The target is an HSF-type DNA-binding domain-containing protein from Toxicofera.

Target sequence: MQDSPPSLAMDGYASNVPAFLTKLWTLVEDPDTNHLICWSINGTSFHVFDQGRFAKEVLPKYFKHNNMASFVRQLNMYGFRKVVNIEQGGLVKPERDDTEFQHLYFLQGHEHLLEHIKRKVGWW

Starting minibinder sequence: QNSSSEKERRIRRLKRQITQLKKFIRRIKAKIRKTRDPKMGRDLREVLKHLKKILKQLERELEKAQQ

Modelled complex:
């Protein structure tokens, strides 16, 4: 039964991009969820705000769970890295829960690069 | 006073963004050197071109903010 991806089949044909990556791309691109997950300003990373809300409201819709640690583990399995913000105690303290993740091939405007993101060896 | 403090915060933010983007660009360049796949090489070179344009824009904004 073919429900989900007629548009993906038309654009990303020939590669089996793992469902986690295509769902993650859809989430980061979705303007309706930008208050909880969105691209960074230059598009080289994405932010997750308010982890508790994100886990309760977004994760069940896309990933069939509500566990932030499971989401982060999946990111690690595909080689995403947490971006370290060294100026957190600087001029205006961040009042908001904000975690930023990055992968060389997960870039705004470059969905065709998702096929190059590989799962780490031994993480099946 | 308020304007001076905002100027200083903007300058620090731009410097941080530039530093992080330069690190990302270095990682892309390293991957281009190691890849043997012509398609990946072409894709990564297009990414590099895009990121360099963003870097130039950030550097211009920093110069303006420092005036």
């Amino acid at each position: 039964m073919q429900d989900s991806p007629p548009s993906l089949a038309m654009d990303g044909y020939a590669s089996n991009v793992p469902a986690f990556l295509t769902k993650l791309w859809t989430l980061v691109e979705d303007p309706d969820t930008n208050h909880l997950i969105c691209w960074s300003i230059n598009g080289t990373s994405f932010h997750v705000f308010d982890q508790g809300r994100f886990a309760k409201e977004v994760l069940p819709k896309y990933f069939k769970h509500n566990n932030m640690a499971s989401f982060v583990r999946q990111l690690n399995m595909y080689g995403f890295r947490k971006v370290v913000n060294i100026e957190q105690g600087g001029l205006v303290k961040p009042e908001r829960d904000d975690t930023e993740f990055q992968h060389l091939y997960f870039l705004q405007g470059h969905e065709h690069l998702l096929e190059h993101i590989k799962r780490k060896v031994g993480w099946w | 006073q308020n304007s001076s403090s905002e100027k200083e915060r903007r300058i620090r933010r731009l410097k941080r963004q530039i530093t992080q983007l330069k690190k990302f660009i270095r990682r892309i360049k390293a991957k281009i050197r190691k890849t043997r796949d012509p398609k990946m090489g072409r894709d990564l070179r297009e990414v590099l071109k895009h990121l360099k344009k963003i870097l130039k824009q950030l550097e211009r904004e920093l110069e303006k903010a420092q005036q």

Every structure and binding effect described here is predicted by computation rather than measured.

## Variant 1: D43N, L44R

On binder helix 2, D43 touches target H112 and L113 and hydrogen-bonds to H116, while L44 rests against target Y105. How does D43N with L44R compare in affinity with the reference, the best design so far?

Prediction: It falls far short, so the starting design remains the reference. No reliable bound arrangement emerges, leaving no contacts to explain the loss.

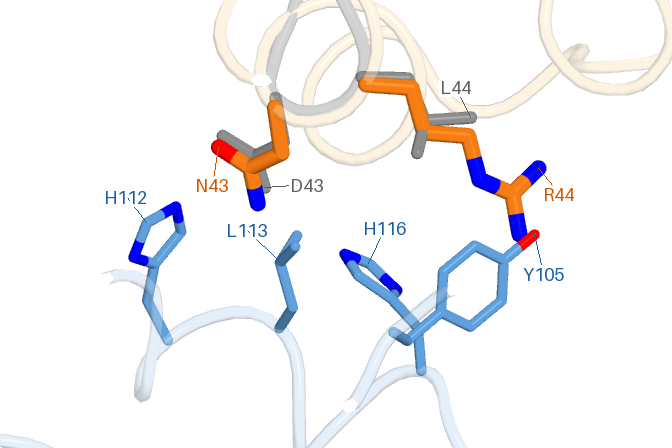
D43N and L44R overlaid on the reference pose near target Y105, H112 and H116, with old side chains gray, new ones orange and target residues blue. In every panel, a dashed line is a polar contact in that particular model; only those that persist from model to model count as bonds in the text.

## Variant 2: F24Y, R27S

On helix 1, F24 contacts target T44, Q102, L104 and L107. R27 touches target L104 and hydrogen-bonds to Q102, near the like-charged R81. Do F24Y and R27S favour complex formation?

Prediction: They disfavour it. Y24 adds a hydrogen bond to the target L104 backbone, while S27 keeps only L104. Either replacement could be responsible.

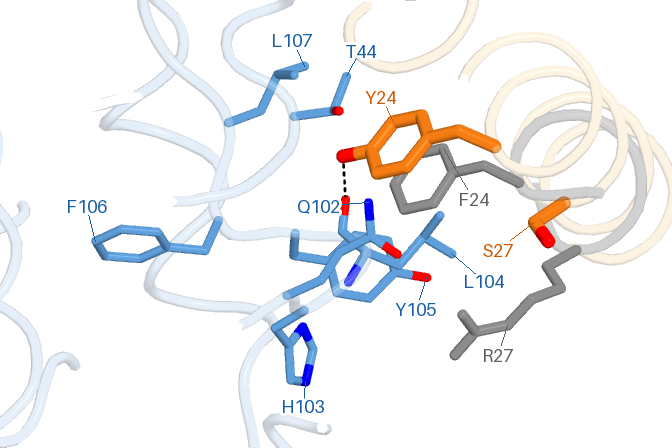
F24Y and R27S beside target T44, Q102, L104 and L107.

## Variant 3: M40S, D43H

M40, on helix 2, lies against target Y105 and H116, and D43 hydrogen-bonds to that histidine. Might M40S with D43H bind more poorly?

Prediction: Yes, much more poorly. S40 hydrogen-bonds to target Y105, but the methionine packing and the bond to H116 disappear. Both losses may matter.

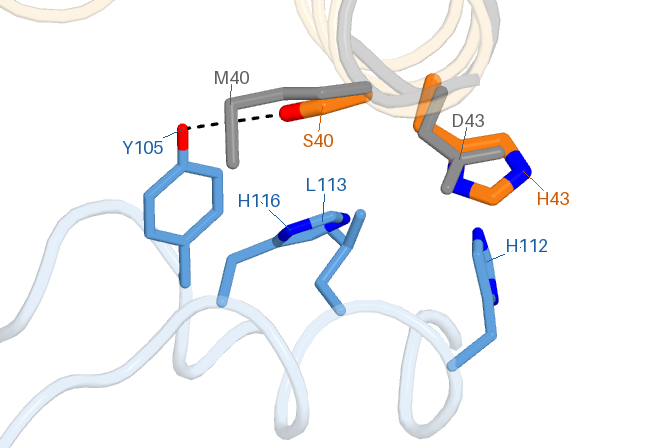
M40S and D43H with target Y105, H112, L113 and H116.

## Variant 4: L21K, I28E

On helix 1, L21 grazes target N42 and T44, and I28 leans on target L104. Are L21K and I28E favourable for binding?

Prediction: Strongly unfavourable. The binder cannot be placed with confidence, so it is only a guess that these hydrophobic sites tolerate charge poorly.

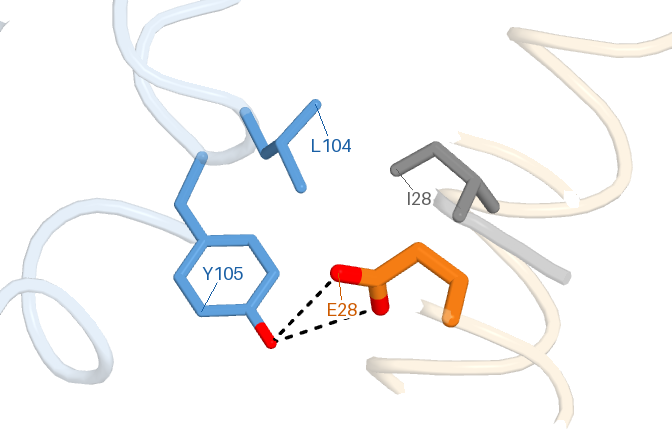
I28E near target L104 and Y105.

## Variant 5: V47I

V47, on helix 2, sits against target L107 and H110. What does V47I do to binding?

Prediction: It impairs binding. Isoleucine keeps those contacts and reaches target L113, but its extra carbon may crowd the site.

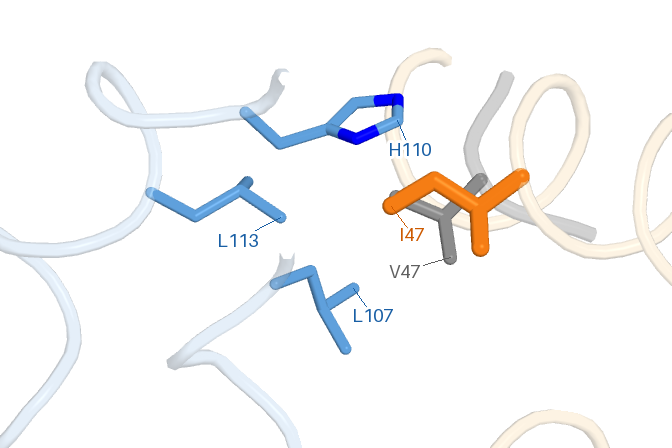
V47I among target L107, H110 and L113.

## Variant 6: R12E, R27I

On helix 1, R12 brushes target E87, while R27 meets target Q102 and L104 near R81. How does R12E with R27I compare with the reference in affinity?

Prediction: It matches closely and is not kept. I27 retains only target L104, and E12 faces the like-charged E87. Binder Q17 gains target I41 as binder K31 loses Y105. Neither arginine appears essential.

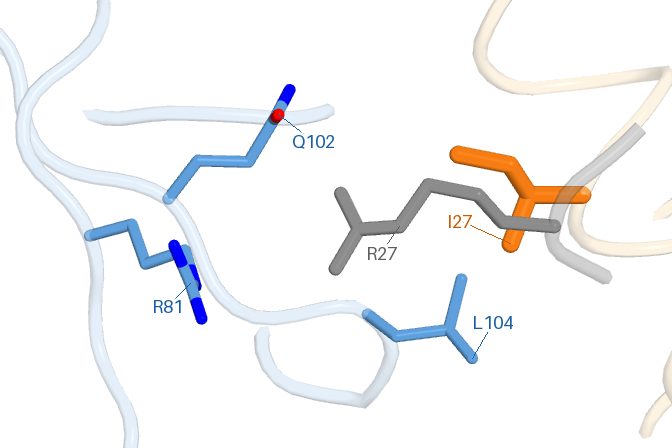
R27I beside target R81, Q102 and L104.

## Variant 7: V47A

Binder V47 contacts target L107 and H110. Is complex formation favoured or disfavoured by V47A?

Prediction: Strongly favoured, and this becomes the reference. A47 touches only target H110, and binder E46 gains a hydrogen bond to target H112. Taken with V47I, this suggests that less bulk lets helix 2 seat better.

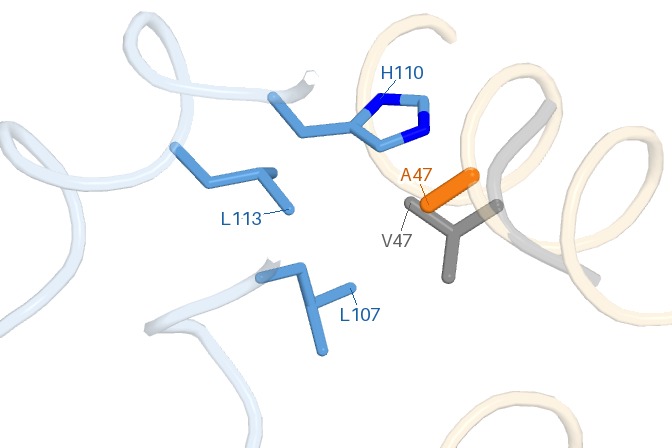
V47A among target L107, H110 and L113.

## Variant 8: L21E, L58Y

Binder L21 skims target N42 and T44, and L58, on helix 2, just reaches N42. Might L21E with L58Y weaken binding?

Prediction: Yes, greatly. E21 hydrogen-bonds to target N42, Y58 packs against it, and binder R16 gains a salt bridge to target E87, but the bond from E46 to target H112 goes. The leucines may help hold the binder's helices together.

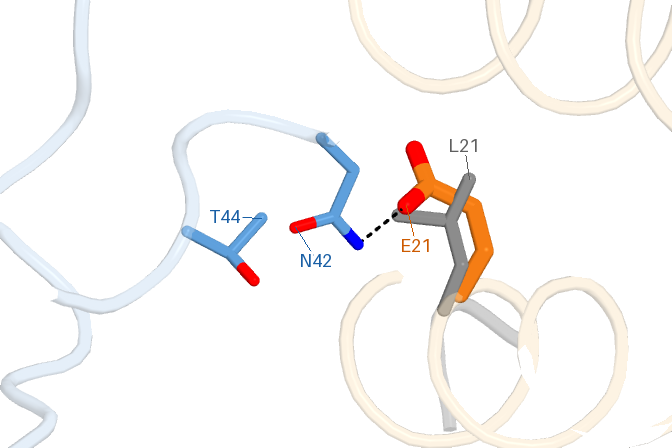
L21E near target N42 and T44.

## Variant 9: M40G, L58V

Binder M40 covers target Y105 and H116, while L58 grazes target N42. Are M40G and L58V favourable or unfavourable?

Prediction: Unfavourable. G40 scarcely reaches target H116 and V58 makes no lasting contact, although binder Q17 gains target I41 and N42. Lost methionine packing is a plausible cause, as is glycine's tendency to loosen helices.

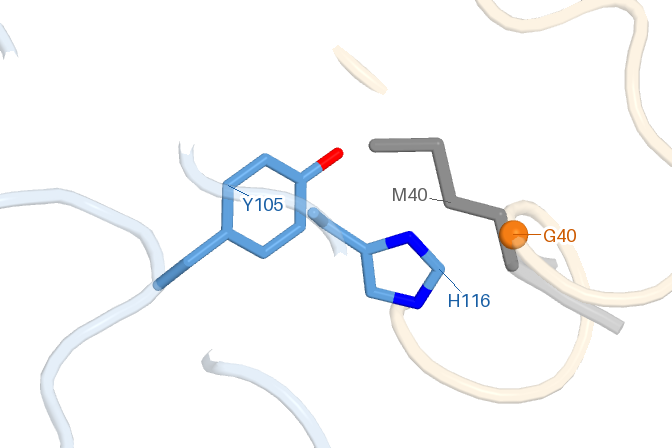
M40G beside target Y105 and H116.

## Variant 10: E46D

E46, on helix 2, hydrogen-bonds to target H112. What does E46D do to binding?

Prediction: It leaves binding about the same, and the reference stands. The shorter aspartate loses that bond and only brushes target H110, suggesting that the bond contributes little.

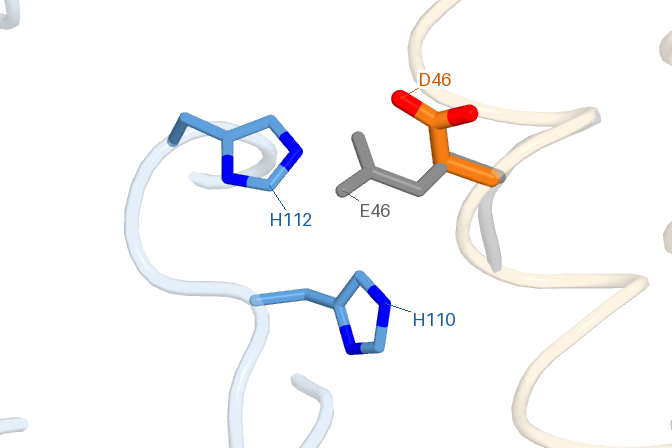
E46D near target H110 and H112.

## Variant 11: F24V, E46K

Binder F24 spans target T44, Q102, L104 and L107, and E46 bonds to target H112. How does F24V with E46K compare with the reference in affinity?

Prediction: It outperforms the reference and replaces it, carrying V47A along. V24 touches only target T44, and K46 skims H110 and H112. Binder Q17 gains packing against target I41 and backbone-mediated hydrogen bonds with N42. Removing the ring may let helix 1 settle there, though neither replacement is tested alone.

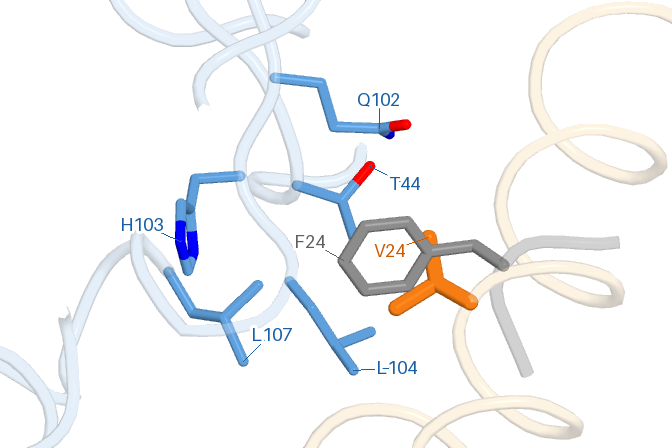
F24V with target T44, Q102, L104 and L107.

## Variant 12: Q17M, V24H

On helix 1, Q17 touches target I41 and hydrogen-bonds to N42, while V24 meets target T44. Do Q17M and V24H favour complex formation?

Prediction: They disfavour it. H24 adds target L104 and L107, and binder I28 gains Y105. M17 keeps target I41 but bonds to N42 only through its own backbone, and binder Q20 and L21 lose N42. The loosened hold on that asparagine may outweigh the gains.

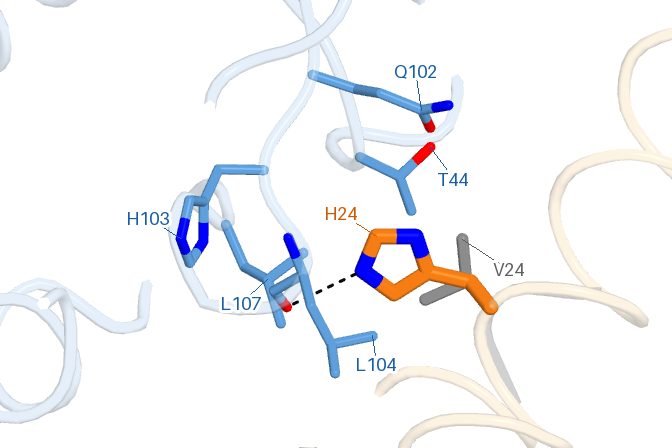
V24H with target T44, Q102, L104 and L107.

## Variant 13: Q20K, L51Q

Q20, on helix 1, hydrogen-bonds to target N42 and E100. L51, on helix 2, lightly touches target N42, T44 and L107. Might Q20K with L51Q bind more poorly?

Prediction: Yes, far more poorly. K20 bonds to target N85 and forms a salt bridge with E100 but leaves N42, and binder Q17 loses part of its grip. Q51 still makes only glancing contact. Disruption around target N42 or poorer packing within the binder could be responsible.

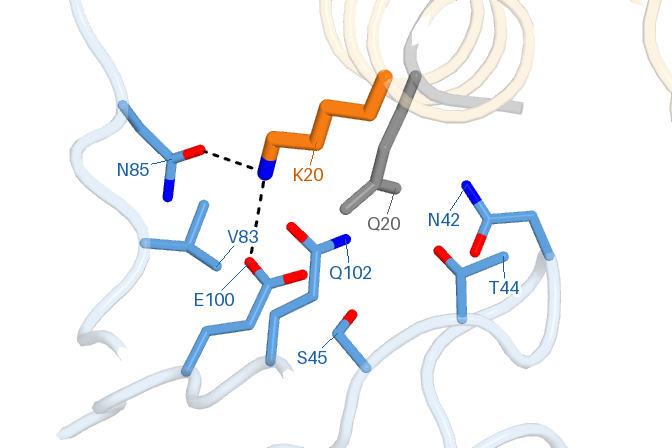
Q20K near target N42, N85 and E100.

## Variant 14: V24F, A47S

Binder V24 rests on target T44, and A47 on target H110. Are V24F and A47S favourable for binding?

Prediction: Strongly unfavourable. F24 recovers its broad packing and S47 hydrogen-bonds to target H110, but binder H50 loses its own bond there, and binder Q17 and Q20 lose bonds to target N42. Added bulk or polarity may shift the helices.

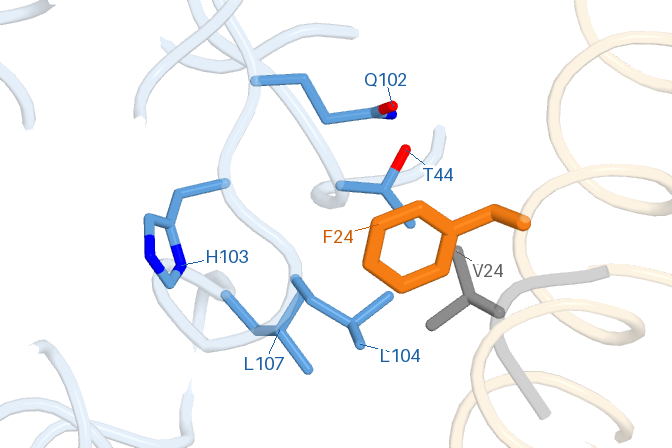
V24F with target T44, Q102, L104 and L107.

## Variant 15: R27Q, I28L

Binder R27 and I28 both lie against target L104. What do R27Q and I28L do to binding?

Prediction: They leave it essentially unchanged and are not kept. Both new side chains still meet L104, probably preserving similar packing. Added contacts from binder R13 to target I41 and binder L51 to target T44 bring no clear benefit.

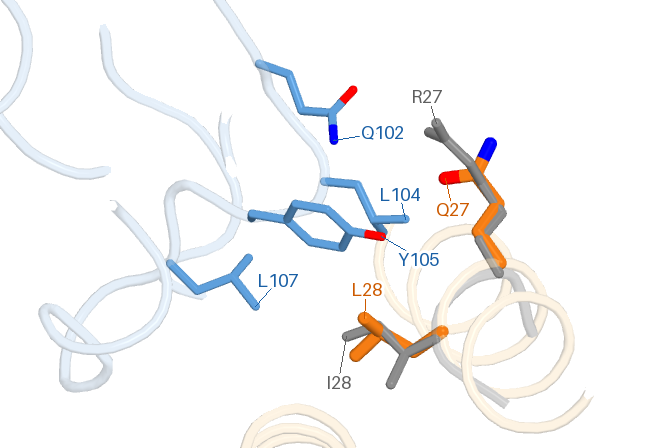
R27Q and I28L near target Q102, L104 and Y105.

## Variant 16: Q17R, D43R

Binder Q17 engages target I41 and N42, while D43 touches target H112 and hydrogen-bonds to H116. How does Q17R with D43R compare with the reference in affinity?

Prediction: It matches closely, and the reference stands. R17 trades some bonding to target N42 for a hydrogen bond to target H47 and a salt bridge with E100. R43 keeps the aspartate's partners, adding a bond to the target H112 backbone and a salt bridge with E115. Position 43 apparently needs no negative charge, though the two effects could offset each other.

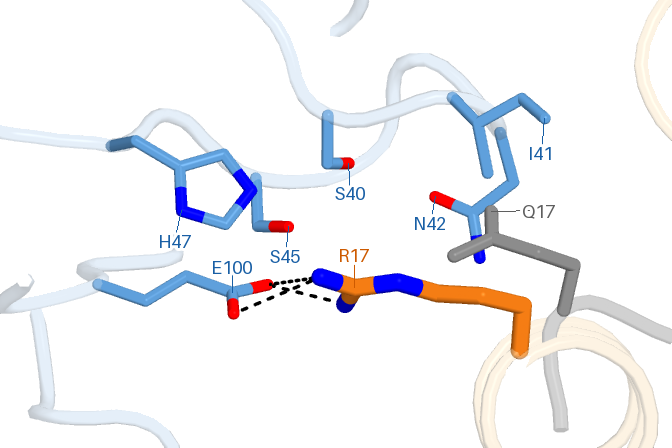
Q17R beside target I41, N42, H47 and E100.

## What the target wants

The best design overall is variant 11, which carries F24V, E46K and V47A and is predicted to bind far better than the start.

Final sequence: QNSSSEKERRIRRLKRQITQLKKVIRRIKAKIRKTRDPKMGRDLRKALKHLKKILKQLERELEKAQQ

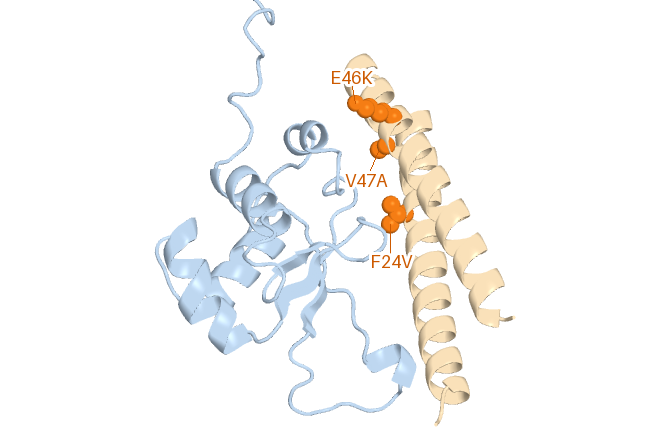
The final complex, with the target pale blue, the binder pale orange and the side chains from F24V, E46K and V47A as orange spheres.

The predictions most clearly favour a small, nonpolar alanine at binder position 47, facing target H110. Elsewhere on helix 2, paired replacements point to hydrophobic M40 and L44 against target Y105, and to a residue at 43 that can hydrogen-bond to target H116, such as aspartate or arginine. Binder K39, H50 and I54 contact target E115, H110 and N42 respectively, but are never varied.

On helix 1, where all the evidence comes from pairs, the predictions favour compact valine at 24 against target T44, glutamines at 17 and 20 bonding to target N42, and isoleucine or leucine at 28 against target L104. Arginine appears acceptable at 17, and binder positions 27 and 46 allow some variation.

The predictions argue against bulk at 47 and, less certainly, against serine there, rings at 24, very short residues at 40, and charged or polar replacements at 21, 28, 44 and 51. Extra contacts alone are a poor guide, since both predicted improvements include a side chain that touches less of the target.